Client: The target is phosphopantetheine adenylyltransferase from Clostridiales bacterium.

Target sequence: MKKMALCPGSFDPLTLGHYDIILRAAAMFDEVIVLVIKNTVKNAFLSPVQRVAFAEKCFEQYSNIRVDMHDGLLCEYAKEQGVTAIVKGVRGATDFEYESQLYAINRELENCETIFIPAKPEYAYISSTFVRDMILYNRPIALYLPPNSAEYLKIR

Starting minibinder: MEELMSELERAARRLEDPNGLKPILENAARLLKREARKGDNQSTLELAQVIAMFLEDDSARSGDPDWQAAMAIAEELEAEFRPRVEEDRRRQ

Here is the predicted structure of the unmutated complex.
Amino acid sequence: MKKMALCPGSFDPLTLGHYDIILRAAAMFDEVIVLVIKNTVKNAFLSPVQRVAFAEKCFEQYSNIRVDMHDGLLCEYAKEQGVTAIVKGVRGATDFEYESQLYAINRELENCETIFIPAKPEYAYISSTFVRDMILYNRPIALYLPPNSAEYLKIR
Amino acid sequence: MEELMSELERAARRLEDPNGLKPILENAARLLKREARKGDNQSTLELAQVIAMFLEDDSARSGDPDWQAAMAIAEELEAEFRPRVEEDRRRQ
């Protein structure tokens, strides 16, 4: 039976930290779904489609990674797709407490395990918010994005 | 409109693709059809635009009939959905 990981997030935008976690999931599972969560606030930096398109370019060389978007409950998507596990990165104790509460809810609503992968120390400070702030102040961003991806991020 | 979206998906599937864009185009076409069925005109328009963008990245293959068909369909879908998005905004 094929083992499938689901890596959900807003990805507004996808960062080098997300990229590392998703590739580590792709090494442990037969397939990975990178899932853009559509129902973000009106002030999102990128539209859901723009986030999908960027993620597609970031992972285009990986045949076992696909990108999708979803605007409903995560557990419904995981059930529909036959997901083996939800995989999330964690950057510290506060992240872990929050994600553990979501894990308890997801487990009660459906029989799908959640796996937490610790962010590498060198990537722990990288967040989509950090990248968006760098863009706002016209600072270089390439170091905080997946390799060779900055040209695919439509800022203007 | 459903048949046009299905033809886009088929054209994407037929592409010979040395640059690895075929899976991306197939997925974008699948998402476009799904979002159109949900009535999400904004996402449908943007997906057509994204498909056109990916095809432009591979424009060296513009002599390929399947490339030509996919591009023509993406452009037709943009033209169809742009007014629908504008109408949705007026209703907001």

All structures and outcomes here are computed predictions, with no experimental confirmation.

The first trial is L31Y/E46F in the binder. How does it fare?

Consultant: L31, in helix 2, grazes target V52 and D68. E46, in helix 3, hydrogen-bonds to target S47 and rests against V49. The pair gives a large predicted loss, so the starting design remains the incumbent. The variant has no reliable placement on the target. Phenylalanine cannot make the hydrogen bond, and either ring might crowd the interface.

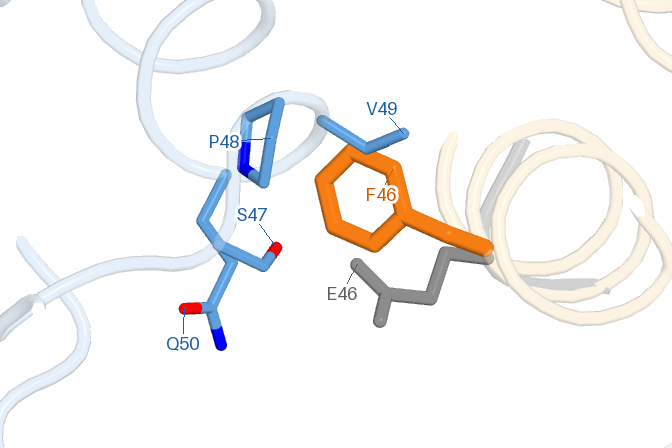
E46F is overlaid on the earlier pose near target S47, V49 and Q50, with the old side chain gray, the new one orange and target residues blue. Each close-up shows one of several predicted models, with close polar atoms joined by dashes; the text follows the consensus of the predictions, so the two can differ.

Client: What about R30K/E46L?

Consultant: R30, in helix 2, forms a salt bridge with target D68 and lies near the like-charged R66, while E46 meets target S47 and V49. The variant is predicted to bind far more weakly, and its pose is uncertain. Lysine preserves a charge whereas leucine removes a polar group, which makes E46L the likelier culprit.

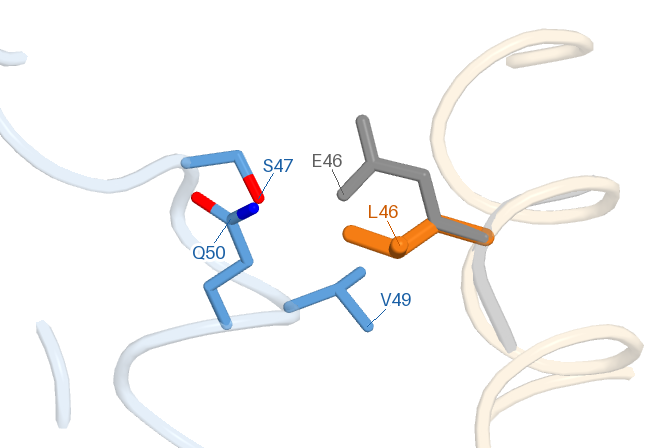
E46L is superimposed on the earlier pose beside target S47, V49 and Q50.

Client: And N27T/L47F?

Consultant: N27, in helix 2, hydrogen-bonds to target E56 and the backbone of V67. L47, in helix 3, leans on target V49. This pair comes out behind in the prediction. F47 adds contact with target M69, while T27 keeps the bond to E56 but loses the one to V67. Threonine may be too short to span both, though the two mutations cannot be judged separately here.

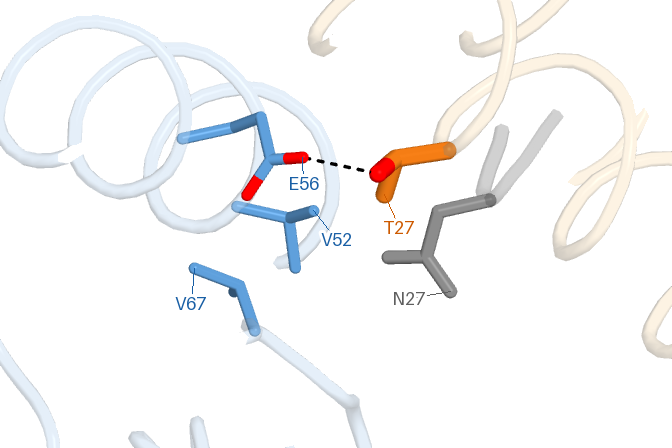
N27T is shown with target V52, E56 and V67.

Client: What does D17E do?

Consultant: D17 sits in helix 1, with no lasting target contact. The mutation brings a large predicted gain, and this design becomes the incumbent. E17 has no steady partner on the target either, and the salt bridge from binder D57 to target K57 disappears, so the contacts do not explain the gain. Glutamate generally suits helices better than aspartate and might steady the fold.

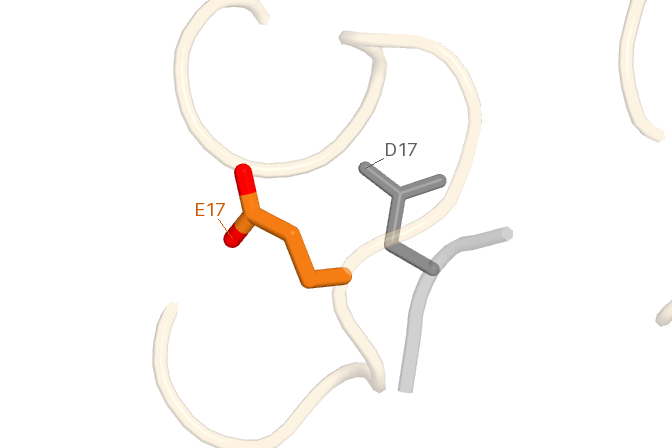
D17E is shown with no target residue near enough to draw.

Client: With E17 in place, how does D57W do?

Consultant: D57, in helix 3, now only brushes target K57. Tryptophan there is predicted to be deleterious. It lies against target K57 and Y152, and binder M53 picks up target I155. These added contacts do not account for the loss, a reminder that touching more of the target need not help.

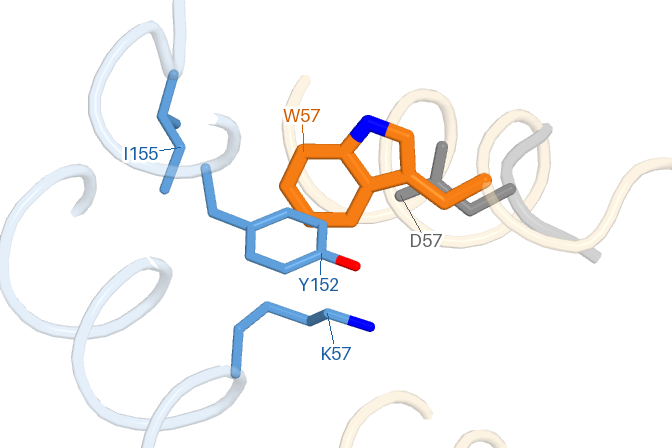
D57W appears beside target K57, Y152 and I155.

Client: What happens with R34H/E35W?

Consultant: Both sit in helix 2. R34 forms a salt bridge with target D68 and a hydrogen bond to the backbone of M69. E35 pairs with target K38 and touches M69. The variant is expected to be a much weaker binder. H34 has no stable contact, while W35 lies across target K38, M69 and D71. The ring may be a poor substitute for a charge pair, but neither mutation is isolated.

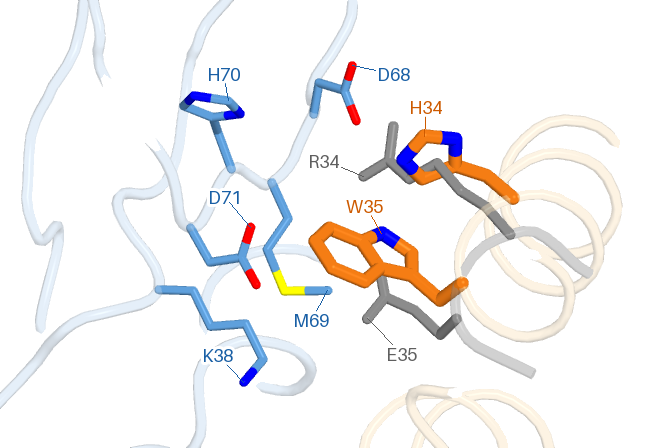
R34H/E35W is shown with target K38, D68, M69 and D71.

Client: And R34Y/F54V?

Consultant: R34 holds target D68 and the M69 backbone, and F54, in helix 3, covers target A53 and K57. The result is a large predicted loss. Neither new side chain keeps a steady contact, and binder V50 also leaves target A53. Thinner packing along helix 3 could be responsible, although the share due to R34Y is unknown.

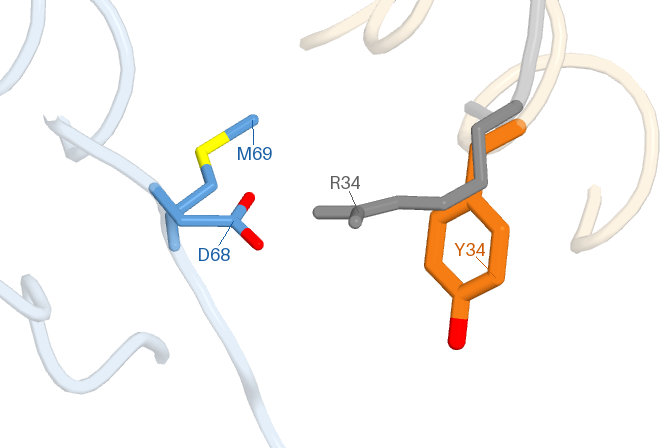
R34Y is drawn with target D68 and M69.

Client: What about F54L alone?

Consultant: This replaces the ring lying on target A53 and K57, and it is predicted to bind more weakly. L54 merely skims K57. Since leucine is also hydrophobic, the position probably needs the reach and broad face of phenylalanine.

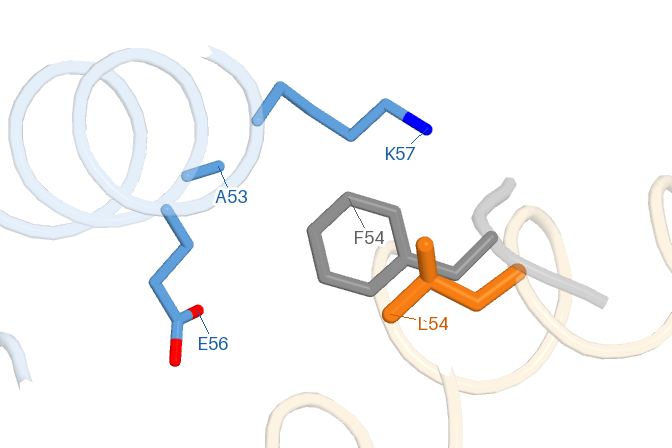
F54L is shown near target A53, E56 and K57.

Client: How does E46L fare by itself?

Consultant: E46 still has its hydrogen bond to target S47 and its contact with V49. The mutant comes out far behind in the prediction, with no dependable pose. This mutation is therefore enough to do the damage, plausibly because leucine cannot accept a hydrogen bond from the serine.

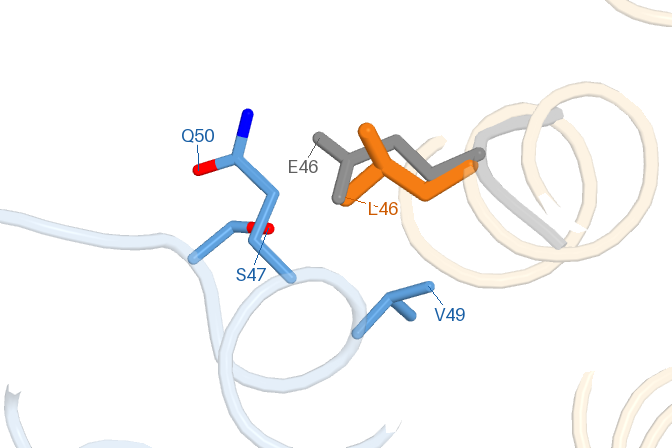
E46L is laid over the earlier pose, next to target S47, V49 and Q50.

Client: And K38H in the binder?

Consultant: Binder K38, in helix 2, makes a salt bridge with target D71. The mutation is predicted to be neutral, and the incumbent stays. H38 has no persistent target contact, which suggests that this bridge adds little, as is common for charge pairs exposed to water.

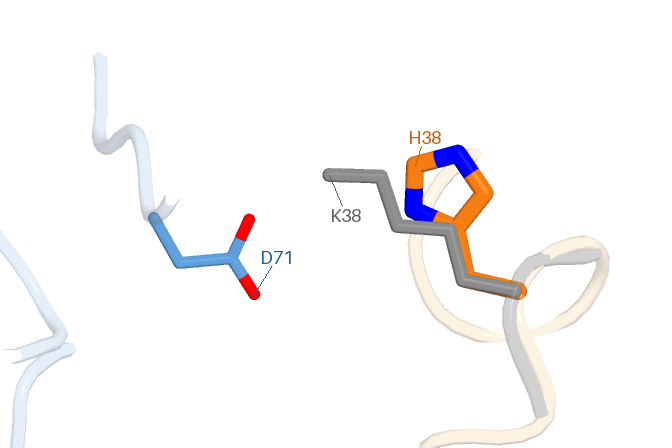
Binder K38H appears with target D71.

Client: What comes of L31F/E46D?

Consultant: L31 lightly touches target V52 and D68, while E46 engages target S47 and V49. The pair is predicted to be strongly deleterious, and no trustworthy pose emerges. Aspartate keeps the charge but may fall short of S47, or phenylalanine may be too bulky at position 31. This trial cannot distinguish the two.

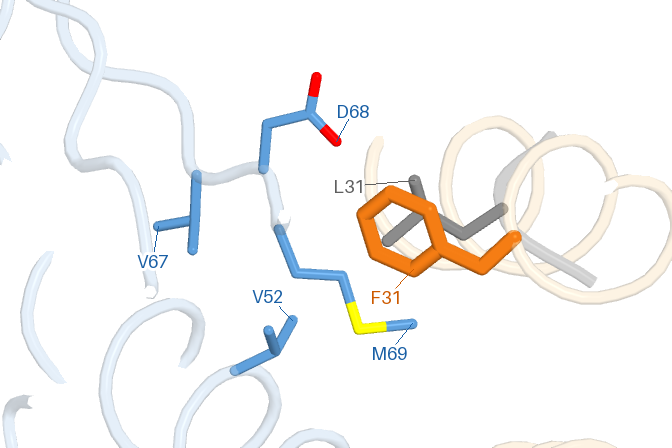
L31F is shown with target V52, V67, D68 and M69.

Client: How about A28D/S43D?

Consultant: A28, in helix 2, has no steady target contact, and S43, in helix 3, just grazes target K38, V49 and M69. This variant is predicted to bind more tightly and becomes the incumbent. D43 forms a salt bridge with target K38 and settles against V49 and M69. Meanwhile, like charges approach: binder D28 lies near target E56, and binder K38 near target K38. The new contacts at position 43 plausibly outweigh that repulsion, but the gain belongs to the pair.

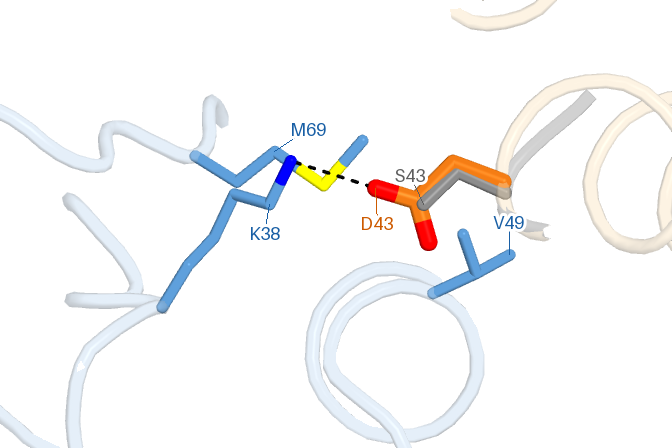
S43D is drawn beside target K38, V49 and M69.

Client: What does E46L do on this new incumbent?

Consultant: Here too, E46 bonds to target S47 and rests on V49. The predicted loss is again large. L46 still touches V49, but the hydrogen bond is gone and the binder shifts. The glutamate's polar tip apparently helps position the binder in a way that nonpolar contact alone cannot.

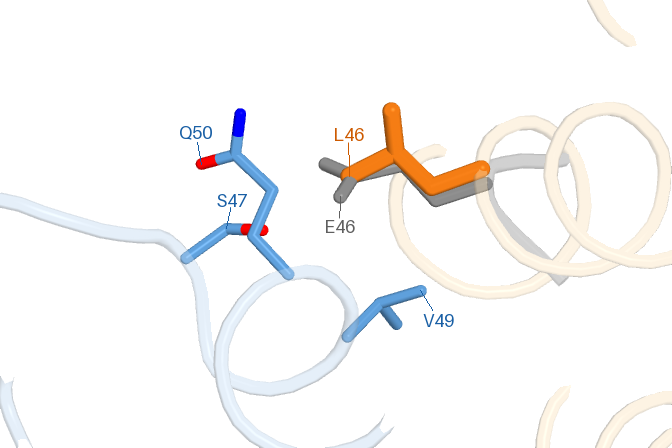
E46L is shown with target S47, V49 and Q50.

Client: And E35D/L47G?

Consultant: E35 pairs with target K38 and touches M69, and L47 sits against target V49. This design is expected to be a far weaker binder. It adopts a different pose, in which both new residues only brush target L143. The shorter acid may miss its lysine partner, while glycine removes a hydrophobic side chain and could loosen helix 3.

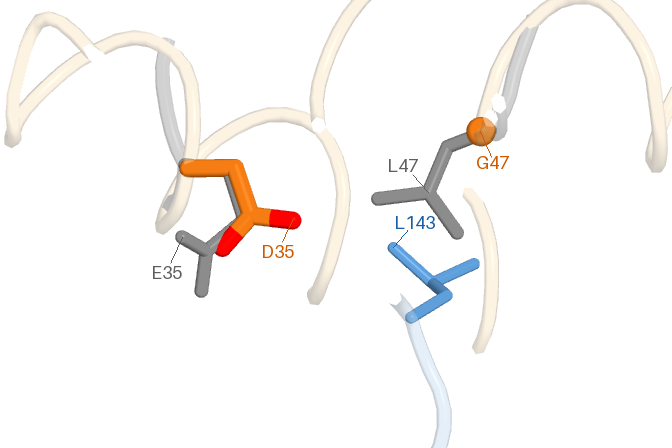
E35D/L47G is shown near target L143, with the old binder laid onto the new pose.

Client: What about D28R/E46Y?

Consultant: D28 lies near the like-charged target E56, and E46 meets target S47 and V49. The pair falls far behind in the prediction and cannot be placed reliably. Arginine should in principle suit a nearby acid, so losing E46 is the likelier cause, given the E46L trials.

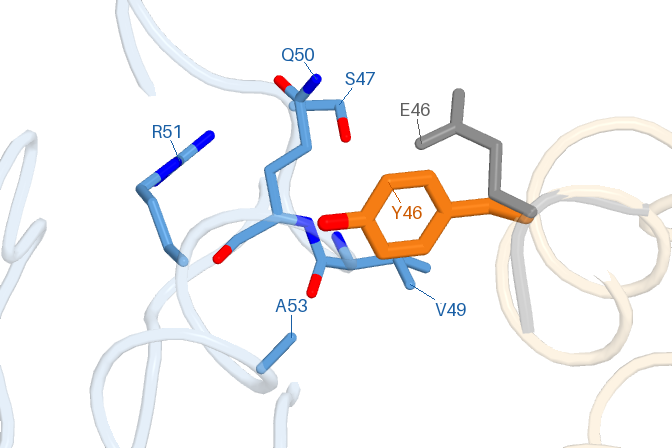
E46Y is overlaid on the earlier pose near target S47, V49, Q50 and A53.

Client: How does P18R/L47F turn out?

Consultant: P18, in helix 1, makes no lasting target contact, and L47 touches target V49. Together the mutations are predicted to be beneficial, and both pass into the incumbent. F47 spans target V49 and M69. R18 finds no steady partner on the target, but binder K22, in the nearby loop, now hydrogen-bonds to the backbones of target F59 and Y62 and rests on E60. Binder D43 gives up target M69, and the close approach between binder K38 and target K38 ends.

Replacing proline may let the loop adjust, and the ring may cover the hydrophobic patch better. However, L47F was also part of a predicted loss with N27T, so it cannot take the credit alone.

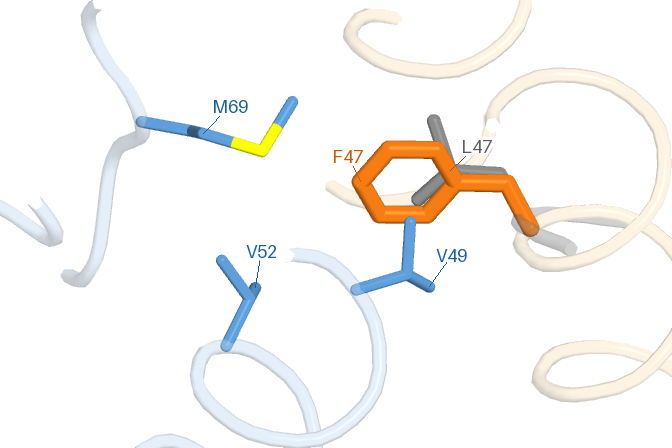
L47F appears with target V49, V52 and M69.

Client: And N27T/M53E?

Consultant: N27 bonds to target E56 and the V67 backbone, while M53, in helix 3, has no steady target contact in this incumbent. The variant is predicted to bind much more weakly, and its pose is unresolved. A second loss involving N27T hints that asparagine matters, although the new charge at position 53 could contribute.

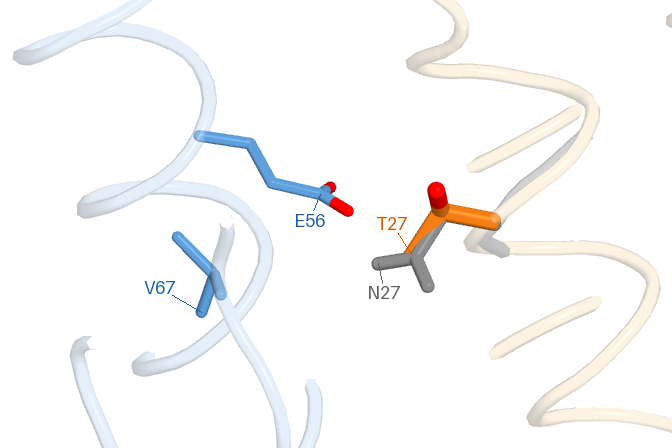
N27T is superimposed on the earlier pose beside target E56 and V67.

Client: What about R34Y/K38Y in the binder?

Consultant: R34 engages target D68 and the M69 backbone, and binder K38 pairs with target D71. The prediction is essentially unchanged, so the incumbent stays. Neither tyrosine holds a target contact, and binder R30 is no longer close to the like-charged target R66. The lost bridges seem dispensable here, or are offset by reduced repulsion. That casts more suspicion on E35W and F54V in the earlier trials that changed R34.

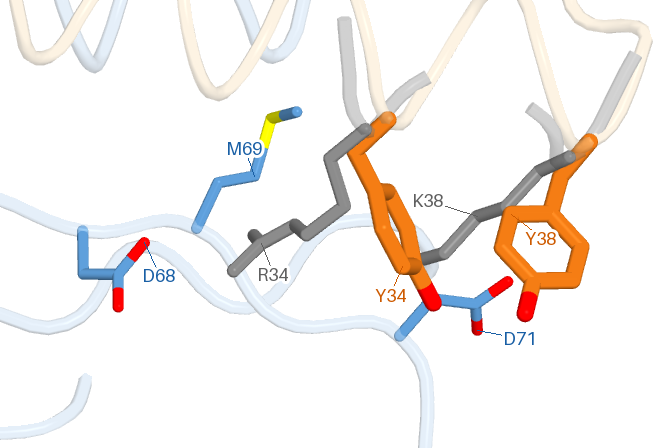
R34Y/K38Y is shown with target D68, M69 and D71.

Client: Which design is best overall?

Consultant: The one carrying D17E/P18R/A28D/S43D/L47F. It shows a large predicted gain over the start, and its interface is modelled with confidence.

Final sequence: MEELMSELERAARRLEERNGLKPILENDARLLKREARKGDNQDTLEFAQVIAMFLEDDSARSGDPDWQAAMAIAEELEAEFRPRVEEDRRRQ

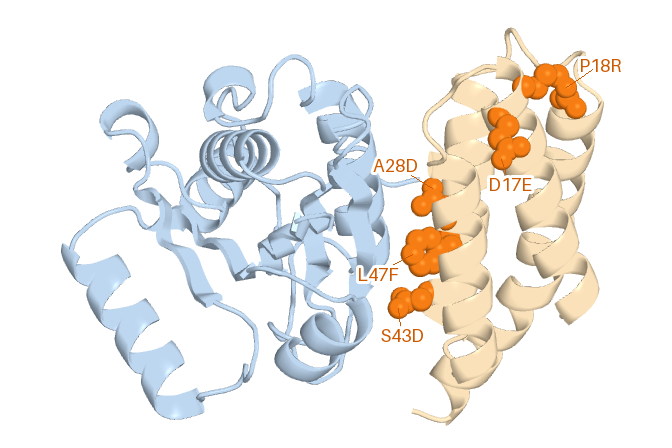
The final complex shows the target in pale blue and the binder in pale orange, with side chains that differ from the start as orange spheres.

Client: So what does this target want from a binder?

Consultant: The predictions favor hydrophobic contact on target V49, A53 and M69, flanked by well-placed polar groups from binder helices 2 and 3. Single mutations give the clearest guidance at the interface: glutamate at binder position 46 to hydrogen-bond with target S47, and phenylalanine at 54 to cover target A53 and K57.

Paired mutations suggest, less firmly, asparagine at binder position 27 for target E56 and the V67 backbone, glutamate at 35 and aspartate at 43 around target K38, and a large hydrophobic side chain at 47. In the final model, binder K22 also reaches the backbones of target F59, Y62 and I65. Away from the interface, glutamate at 17 is strongly favored, for reasons the contacts do not reveal.

The predictions argue against hydrophobic replacements for binder E46, smaller side chains at 54 and tryptophan at 57. Rings at 31 or 35 and glycine at 47 are suspect, though seen only in pairs. Salt bridges appear to differ in value: those from binder R34 and K38 can be given up in the final design with little predicted change.